# Reading mutations in an antibody against a DUF4404 protein

The target is a DUF4404 domain-containing protein from Verrucomicrobiota, or possibly one domain of it.

Target sequence: MIEDRIQQIEARLKESARIPGPAREELLSLLAALKAEVGTLDRKHEEDARSIAGFVDASAHEATRAEKQPKLAEAALNGLTASVESFEASHPKLAEVVNQIAVRLSNMGL

The site is helical, running from target Lys71 to Ser106 and mixing hydrophobic, polar and charged side chains. The binder is an antibody Fv, numbered sequentially along each chain.

Starting heavy and light chains: VH: QVQLQESGPGLVKPSETLSLTCTVSGGSIDYYIWSWIRQPPGKGLEWIGYIQVDEGPNYNPSLKSRVTISVDTSKKQFSLKLSSVTAADTAVYYCARGLGYFYPSGAFIWGQGTMVTVSS VL: QSALTQPASVSGSPGQSITISCTGTSSDIGGYDSVSWYQQHPGKAPKFMIYDVSNRRSGVSNRFSGSKSGNTASLTISGLQAEDEADYYCSSRADDKTVAFGGGTKLTVL

Predicted starting complex, target first:
Amino acid sequence: MIEDRIQQIEARLKESARIPGPAREELLSLLAALKAEVGTLDRKHEEDARSIAGFVDASAHEATRAEKQPKLAEAALNGLTASVESFEASHPKLAEVVNQIAVRLSNMGL
Amino acid sequence: QVQLQESGPGLVKPSETLSLTCTVSGGSIDYYIWSWIRQPPGKGLEWIGYIQVDEGPNYNPSLKSRVTISVDTSKKQFSLKLSSVTAADTAVYYCARGLGYFYPSGAFIWGQGTMVTVSS
Amino acid sequence: QSALTQPASVSGSPGQSITISCTGTSSDIGGYDSVSWYQQHPGKAPKFMIYDVSNRRSGVSNRFSGSKSGNTASLTISGLQAEDEADYYCSSRADDKTVAFGGGTKLTVL
């Protein structure tokens, strides 16, 4: 389920005409890394991983839409901030991947 | 675990340049906001500026004419230079790390701080 | 640069609740959901407590809560304890790419 949602995000990024080719390739690489890190989490973290995928999805949507909505973009990126805070001590690689995704999405027009 | 450590001279003469380095260990230098904050003795916190590797620096407007913040990614260090110092620049100087898209409000990890005294 | 306004001092008794205010403008607190709160004991570096208005950093007691209304952010400490005696600072994103700090509030536990 979570891996399926990440795959759906990847598919939307591959089809988006609004993403420059180099940025698209980097985001796809980071999403593959995210899928790998989420796949190593214990069952106890399933709800947290679902939240991460949801905030990545929302952030990707807000970064790629034509008519920007600054408050929605801020809310989505704040969700990623909370995710990084929650996992940095116990899962530093996951937190770093999430932060890198957020930076790249933010730089695309947020 | 990420740790930050300030280093540099504890005493600087008036009119000279204060120069500090923050060494980052246990994590990446990329994709974060790297900040300098200071606190004069007995006073509050003052933001000096930050740098993000891909985006360059942003400075407190009141200090901008005297401040340079830079990053050395190969050494995992970022630095502060404050020119033309006076006694008013005497403070504890902190380096700090924030998230890379989390412009410019919070710093999640702080160094221990280093006291810099400006005196003849 | 605009500064955020905090009361110079606040006091309370053990077990009580207290609130520390942090007032800015529509260009900082009113314009962004990027308020942070720091606790500083004498001789120590500031401890990052609250980010993005109301999110507690991992390991921070749920006795600490943050909120905002209009141009004013608030830190509320319930069940006040002697170790809460410290200086408290707020900060906020100001304009697009600058930071404003409050002047600090000394909390005394009587």
């Amino acid at each position: 389920m979570i891996e399926d949602r990440i795959q759906q995000i990847e598919a939307r990024l591959k089809e988006s005409a609004r993403i420059p080719g180099p940025a698209r390739e980097e985001l796809l690489s980071l999403l593959a890394a995210l899928k790998a890190e989420v796949g190593t989490l214990d069952r106890k973290h399933e709800e947290d991983a679902r939240s991460i995928a949801g905030f990545v999805d929302a952030s990707a949507h807000e970064a790629t839409r034509a008519e920007k909505q600054p408050k929605l973009a801020e809310a989505a990126l704040n969700g990623l901030t909370a995710s990084v805070e929650s996992f940095e001590a116990s899962h530093p690689k996951l937190a770093e991947v999430v932060n890198q995704i957020a930076v790249r999405l933010s730089n695309m027009g947020l | 675990q990420v740790q930050l450590q300030e280093s540099g001279p504890g005493l600087v003469k008036p009119s000279e340049t204060l120069s500090l380095t923050c060494t980052v260990s246990g994590g990446s230098i990329d994709y974060y906001i790297w900040s300098w904050i200071r606190q004069p003795p007995g006073k509050g916190l003052e933001w000096i500026g930050y740098i993000q590797v891909d985006e360059g620096p942003n400075y407190n407007p009141s200090l901008k004419s005297r401040v340079t913040i830079s990053v050395d990614t190969s050494k995992k260090q970022f630095s502060l230079k404050l020119s033309s110092v006076t006694a008013a620049d005497t403070a504890v100087y902190y380096c700090a790390r924030g998230l890379g898209y989390f412009y410019p409000s919070g710093a999640f990890i702080w160094g221990q701080g280093t006291m810099v005294t400006v005196s003849s | 640069q605009s500064a955020l306004t905090q009361p110079a001092s606040v006091s309370g008794s053990p077990g009580q609740s207290i609130t520390i205010s942090c007032t800015g403008t529509s260009s900082d607190i009113g314009g962004y959901d990027s308020v942070s709160w720091y606790q500083q004991h004498p001789g120590k570096a500031p401890k990052f407590m609250i980010y993005d208005v109301s999110n507690r950093r991992s390991g921070v007691s749920n006795r600490f809560s943050g909120s905002k209304s209009g141009n004013t952010a608030s830190l509320t400490i319930s069940g006040l304890q002697a170790e809460d005696e410290a200086d408290y600072y707020c900060s906020s994103r100001a304009d697009d790419k600058t930071v404003a700090f409050g002047g600090g509030t000394k909390l005394t536990v009587l």

All structures and outcomes here come from computation, and none has been measured. Each design is built on, and compared with, the best so far, called the reference. The first reference is the starting antibody, which cannot be placed reliably on the target.

## 1. Heavy 31 and light 58

With glutamine in place of heavy Tyr31 and histidine in place of light Ser58, predicted affinity hardly moves. Neither version docks convincingly, so there are no contacts to compare. The reference stays.

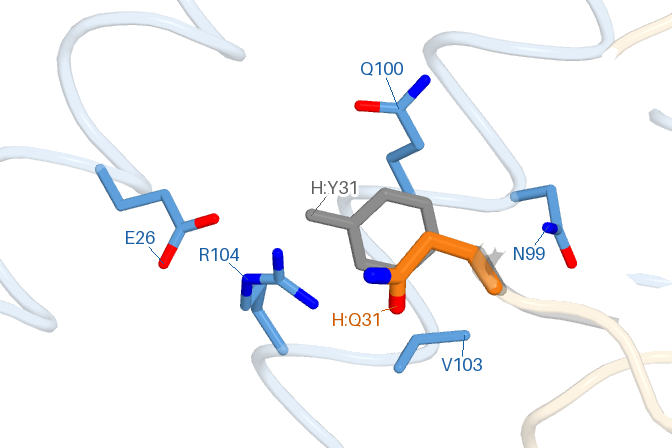
Glutamine in place of heavy Tyr31, with the old side chain gray, the new one orange, and target residues including Asn99, Gln100 and Arg104 blue. In every panel, a dashed line is a polar contact in that particular model; the description keeps to bonds found in a majority of the models.

## 2. Heavy 100, 101 and 109

Aspartate in place of heavy Gly100, isoleucine in place of heavy Tyr101 and lysine in place of heavy Ile109 are together expected to hurt. They bring two charges into CDR-H3, but without a dependable pose the cause is unclear. All are dropped.

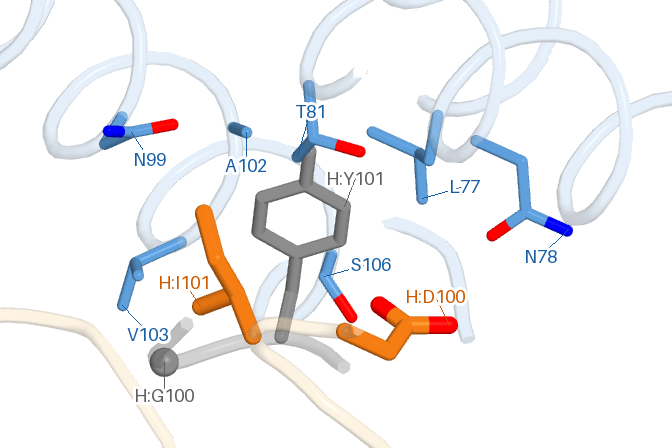
Isoleucine at heavy 101 and aspartate at heavy 100, with target Leu77, Thr81, Asn99 and Val103.

## 3. Heavy 100 and light 32

This design has lysine in place of heavy Gly100 and phenylalanine in place of light Tyr32, and is predicted to bind worse. Contacts again offer no explanation. Both discarded designs that replace Gly100 could be missing its small size or flexibility, though neither isolates it.

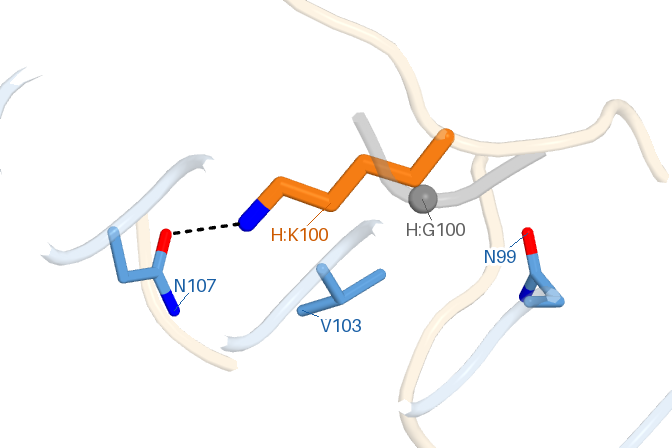
Lysine at heavy 100, with target Asn99, Val103 and Asn107.

## 4. Heavy 32, 54 and 109

Given tryptophan in place of heavy Tyr32, threonine in place of heavy Asp54 and leucine in place of heavy Ile109, predicted affinity falls. The placement remains too uncertain to say why, and the starting antibody stands.

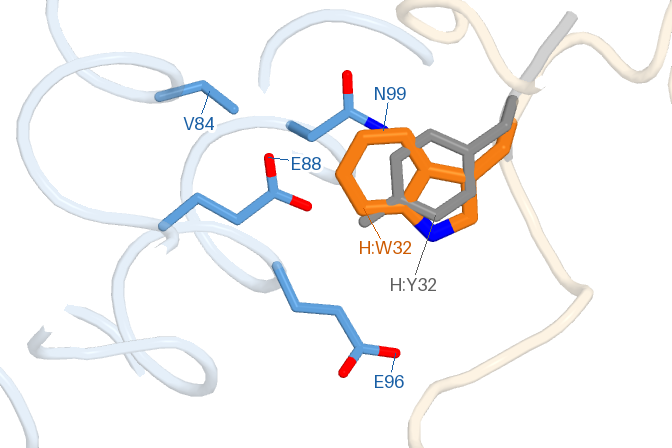
Tryptophan at heavy 32, with target Val84, Glu88, Glu96 and Asn99.

## 5. Heavy 55 and 99

Glycine in place of heavy Glu55, with isoleucine in place of heavy Leu99, is predicted to strengthen binding. A credible pose emerges, with Ile99 against target Thr81, Val84 and Glu85 and Gly55 making no lasting contact. Isoleucine's branching may suit this patch, or removing an acid may ease the approach to a glutamate-rich site. The pair becomes the reference.

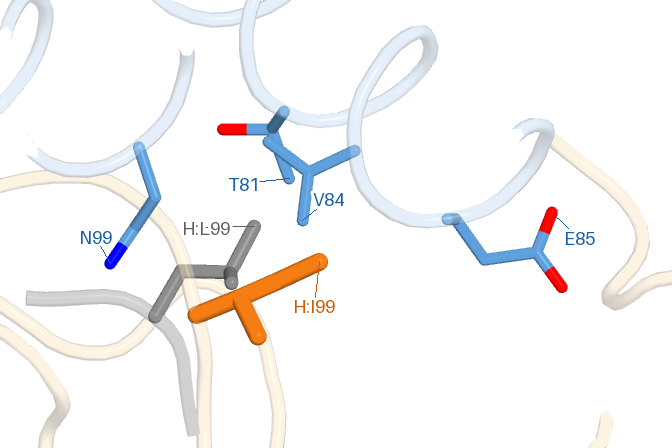
Isoleucine at heavy 99, with target Thr81, Val84, Glu85 and Asn99.

## 6. Light 52

Serine in place of light Asp52 leaves predicted affinity about level. Packing against target Asn78 gives way to a hydrogen bond. Elsewhere, heavy Phe102 reaches target Ser106 while light Tyr51 loses its packing with target Glu85. These exchanges may cancel, and Asp52 stays.

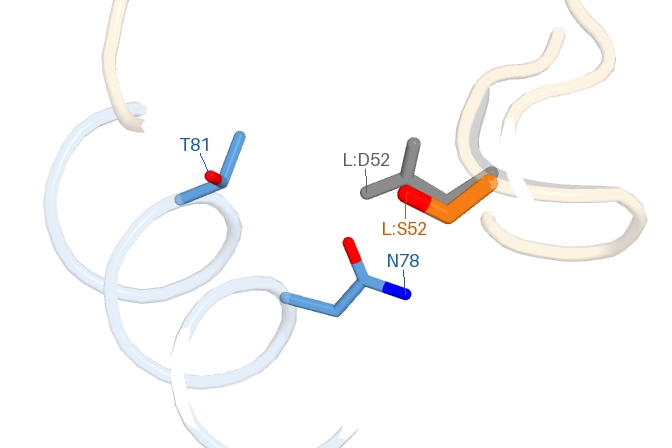
Serine at light 52, with target Asn78 and Thr81.

## 7. Light 58

Arginine in place of light Ser58 is expected to help. Serine already hydrogen-bonds to target Glu85. Arginine keeps the bond made by its own backbone, bonds to the glutamate's backbone, lies against it and adds a salt bridge. Heavy Asp54 also meets target Arg104. A long, positive side chain appears to suit this acidic spot, and the mutation is carried forward.

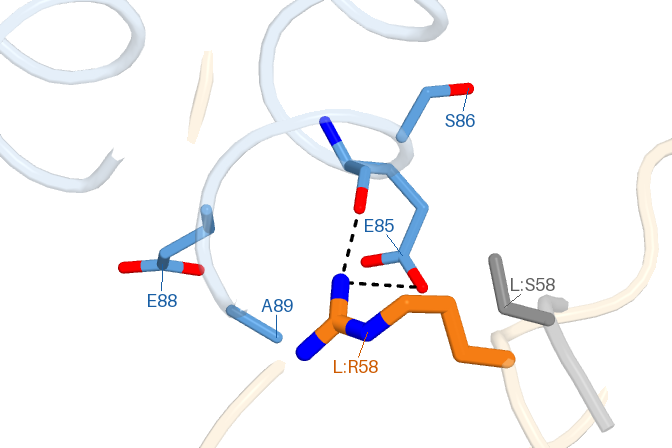
Arginine at light 58, with target Glu85, Ser86, Glu88 and Ala89.

## 8. Heavy 101 and 103, light 31

With tryptophan in place of heavy Tyr101, arginine in place of heavy Tyr103 and arginine in place of light Gly31, predicted affinity falls sharply. Tyr101 had rested on target Leu77 and Ser106 and hydrogen-bonded to Asn78, while the other two only grazed the target. The pose becomes unreliable, perhaps because this version of the loops cannot accommodate all three. The reference holds.

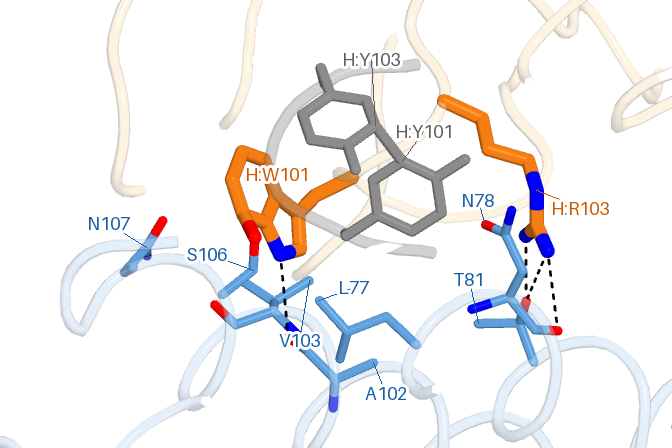
Tryptophan at heavy 101 and arginine at heavy 103, with target Leu77, Asn78, Val103 and Ser106.

## 9. Heavy 31, light 32 and 55

Serine in place of heavy Tyr31, glycine in place of light Tyr32 and glycine in place of light Asn55 are predicted to weaken binding greatly. No clear pose survives, and the design is dropped. Heavy Tyr31 had covered target Gln100 and Arg104 and made a backbone hydrogen bond to Asn99. Its ring is a plausible loss, since the two light residues made only glancing contact.

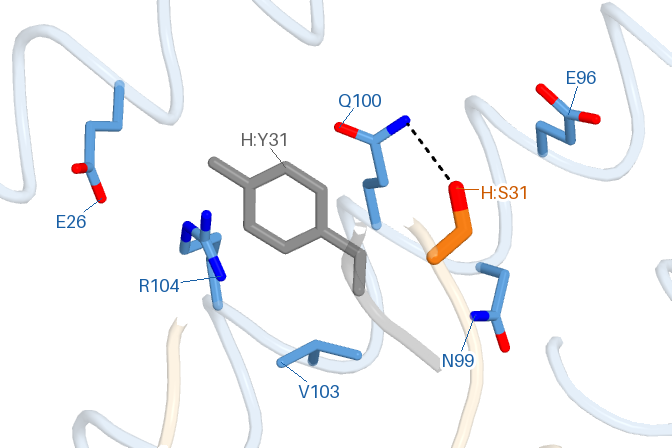
Serine at heavy 31, with target Asn99, Gln100, Val103 and Arg104.

## 10. Light 32

Tested alone, phenylalanine in place of light Tyr32 makes little predicted difference. Tyrosine brushes target Lys71 and Glu74, and phenylalanine brushes only Glu74. The hydroxyl seems dispensable, but the reference keeps tyrosine.

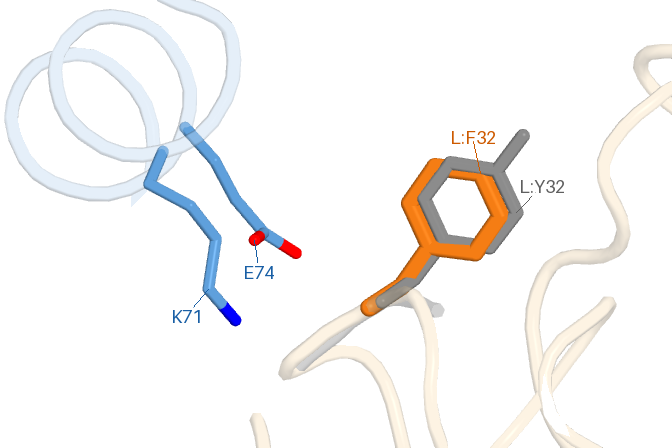
Phenylalanine at light 32, with target Lys71 and Glu74.

## 11. Light 32 and 57

The design with lysine in place of light Tyr32 and leucine in place of light Arg57 is predicted to bind far worse. Arg57 had leaned on target Glu85, and Tyr32 sat at the edge of the site. With no trustworthy pose left, the blame cannot be divided, and neither mutation is kept.

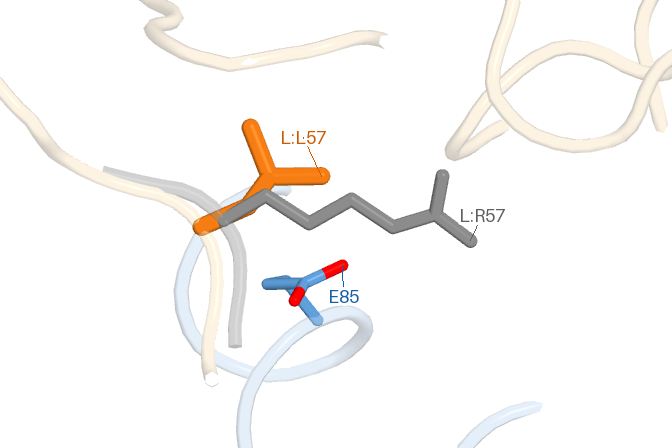
Leucine at light 57, laid onto the earlier design's pose, with target Glu85.

## 12. Light 51 and 58

Threonine in place of light Tyr51 and histidine in place of light Arg58 are expected to hurt badly. Tyr51, a framework residue, had spanned target Thr81, Ala82 and Glu85, and Arg58 had formed a salt bridge with Glu85. Threonine is much smaller and histidine mostly uncharged, which may explain why the pose is no longer well defined. Both are discarded.

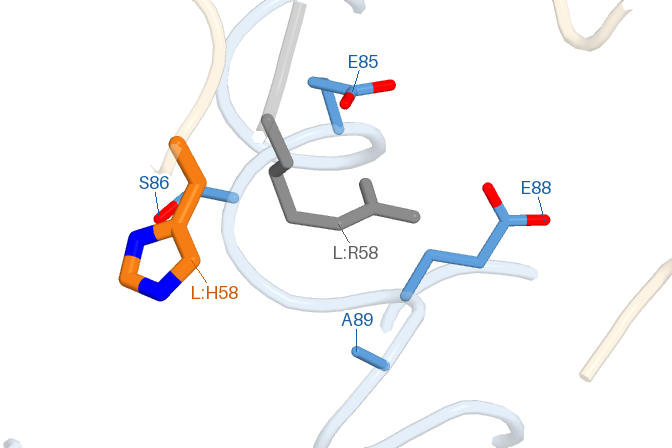
Histidine at light 58, with target Glu85, Ser86, Glu88 and Ala89.

## 13. Heavy 102 and 103

With glycine in place of heavy Phe102 and arginine in place of heavy Tyr103, predicted affinity rises steeply. Position 102 gives up most of its contact with target Ser106. Position 103, which had skimmed target Glu74, now hydrogen-bonds to the backbone of target Leu110.

Heavy Tyr101 gains target Leu80 and Thr81, and heavy Tyr31 gains Val103, although heavy Asp54 and Gly100 lose contacts. Glycine may let the loop settle more closely, but its effect cannot be separated from arginine's. This is the new reference.

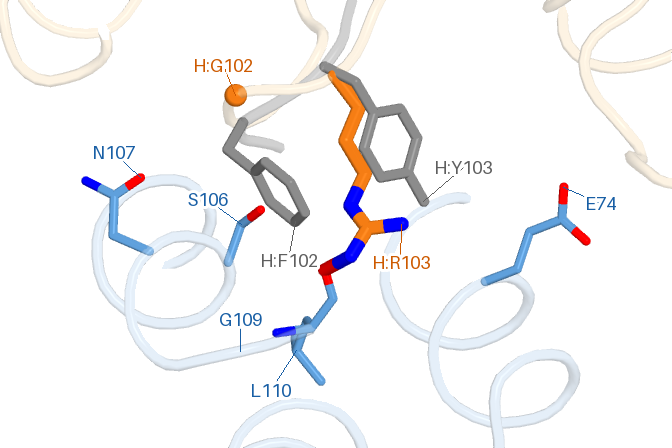
Arginine at heavy 103 and glycine at heavy 102, with target Glu74, Ser106 and Leu110.

## 14. Heavy 101, light 31 and 57

Tryptophan in place of heavy Tyr101, arginine in place of light Gly31 and proline in place of light Arg57 are predicted to strengthen binding, and all are kept. The larger ring retains tyrosine's packing with target Leu77, Leu80, Thr81, Asn99, Ala102 and Val103 and adds Val84. It trades hydrogen bonds with Leu80 and Ser106 for one with Asn99.

Light Arg31 only skims the target, and Pro57 gives up a salt bridge to target Glu85. Heavy Tyr32 gains hydrogen bonds to target Glu88 and Asn99, while heavy Tyr31 leaves Arg104. All of design 8's mutations are now present, so context matters: Gly102 or Pro57 may make them tolerable.

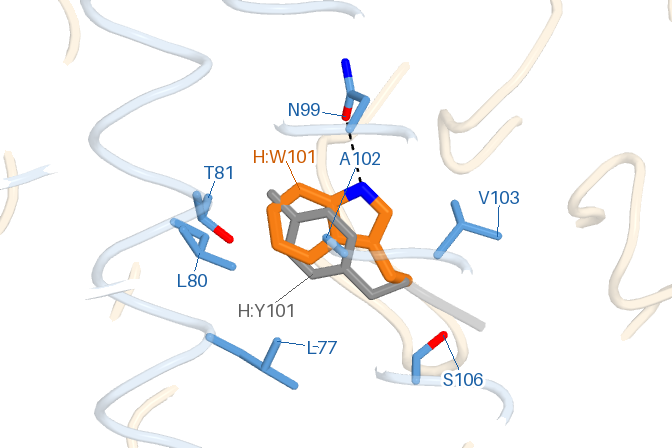
Tryptophan at heavy 101, with target Leu77, Leu80, Thr81, Asn99 and Val103.

## 15. Heavy 99 and 101

Asparagine in place of heavy Ile99 and serine in place of heavy Trp101 make predicted affinity plunge. Asn99 of the heavy chain keeps target Thr81 but loses Val84 and Glu85, and Ser101 scarcely reaches the surface tryptophan covered. Small polar side chains probably leave this hydrophobic patch unfilled. The reference is unchanged.

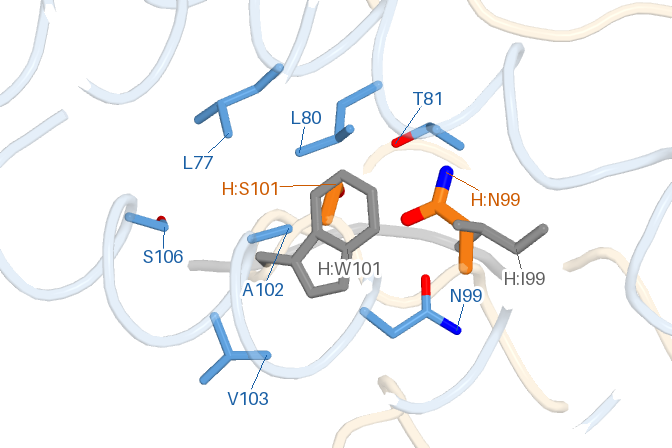
Serine at heavy 101 and asparagine at heavy 99, with target Leu77, Leu80, Thr81 and Val103.

## 16. Heavy 31, 99 and 102

With histidine in place of heavy Tyr31, leucine in place of heavy Ile99 and asparagine in place of heavy Gly102, the antibody is predicted to bind worse. His31 loses target Glu96 and Val103, Leu99 loses Glu85, and Asn102 adds little. Heavy Tyr32 also loses its hydrogen bonds, and Trp101 slips off target Val84. The whole fit seems looser, and the mutations are dropped.

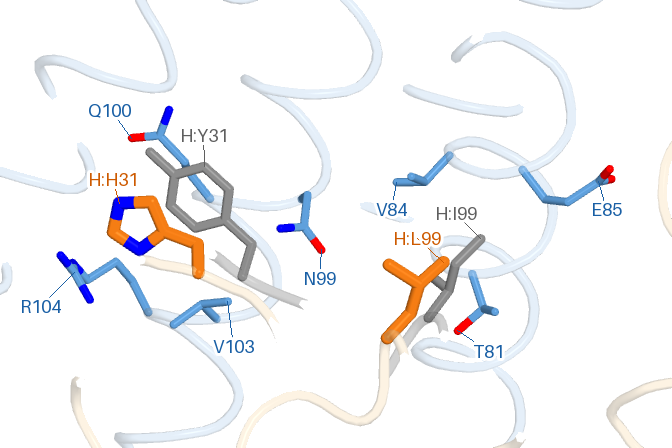
Histidine at heavy 31 and leucine at heavy 99, with target Thr81, Val84, Gln100 and Val103.

## 17. Light 33 and 58

Asparagine in place of light Asp33, with tyrosine in place of light Arg58, is predicted to weaken binding severely. Asn33 keeps the backbone hydrogen bonds to target Glu74 and Asn78 and removes a like charge near Glu74. Tyr58, however, retains only a backbone bond to target Glu85, and heavy Trp101 and Phe108 lose some packing. The missing salt bridge is the likelier cause, consistent with design 7. Neither mutation is kept.

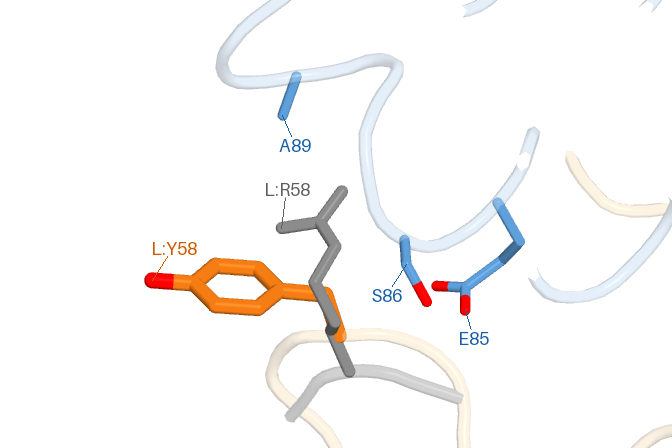
Tyrosine at light 58, with target Glu85, Ser86 and Ala89.

## The resulting antibody

Design 14 is the best overall and is predicted to bind far better than the start. It carries heavy Gly55, Ile99, Trp101, Gly102 and Arg103, and light Arg31, Pro57 and Arg58.

Final heavy and light chains: VH: QVQLQESGPGLVKPSETLSLTCTVSGGSIDYYIWSWIRQPPGKGLEWIGYIQVDGGPNYNPSLKSRVTISVDTSKKQFSLKLSSVTAADTAVYYCARGIGWGRPSGAFIWGQGTMVTVSS VL: QSALTQPASVSGSPGQSITISCTGTSSDIGRYDSVSWYQQHPGKAPKFMIYDVSNRPRGVSNRFSGSKSGNTASLTISGLQAEDEADYYCSSRADDKTVAFGGGTKLTVL

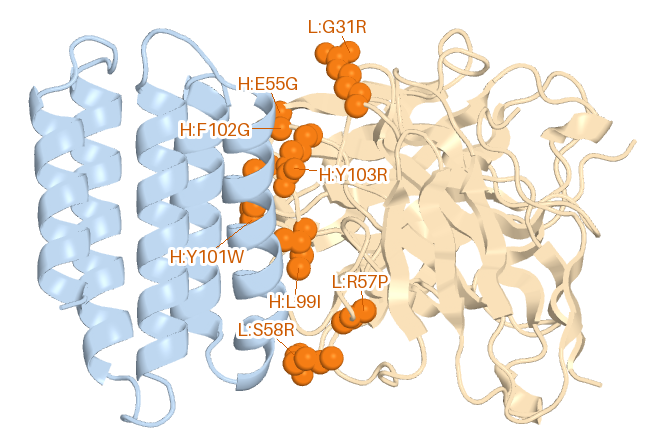
The whole final complex, with the target pale blue, the binder pale orange and side chains that differ from the start as orange spheres.

## What the target wants

The predictions favor a large aromatic at heavy 101, covering target Leu77, Leu80, Val84, Ala102 and Val103, and a branched hydrophobe at heavy 99 against Thr81 and Val84. Heavy Tyr31, heavy Phe108 and light Tyr51 extend this packing. They also favor heavy Gly102 paired with Arg103, which in the final model hydrogen-bonds to target Asn78 and Thr81.

Complementary polar groups surround that core. Light Arg58 pairs with target Glu85, the one gain traced to a single mutation. Heavy Arg97 pairs with target Glu88, heavy Asp54 pairs with target Arg104, and heavy Tyr32 bonds to target Glu88 and Asn99.

The predictions argue against small polar residues at heavy 99 and 101, shrinking heavy Tyr31 or light Tyr51, and removing the charge at light 58. These warnings come from combined mutations, so treat each as an inference.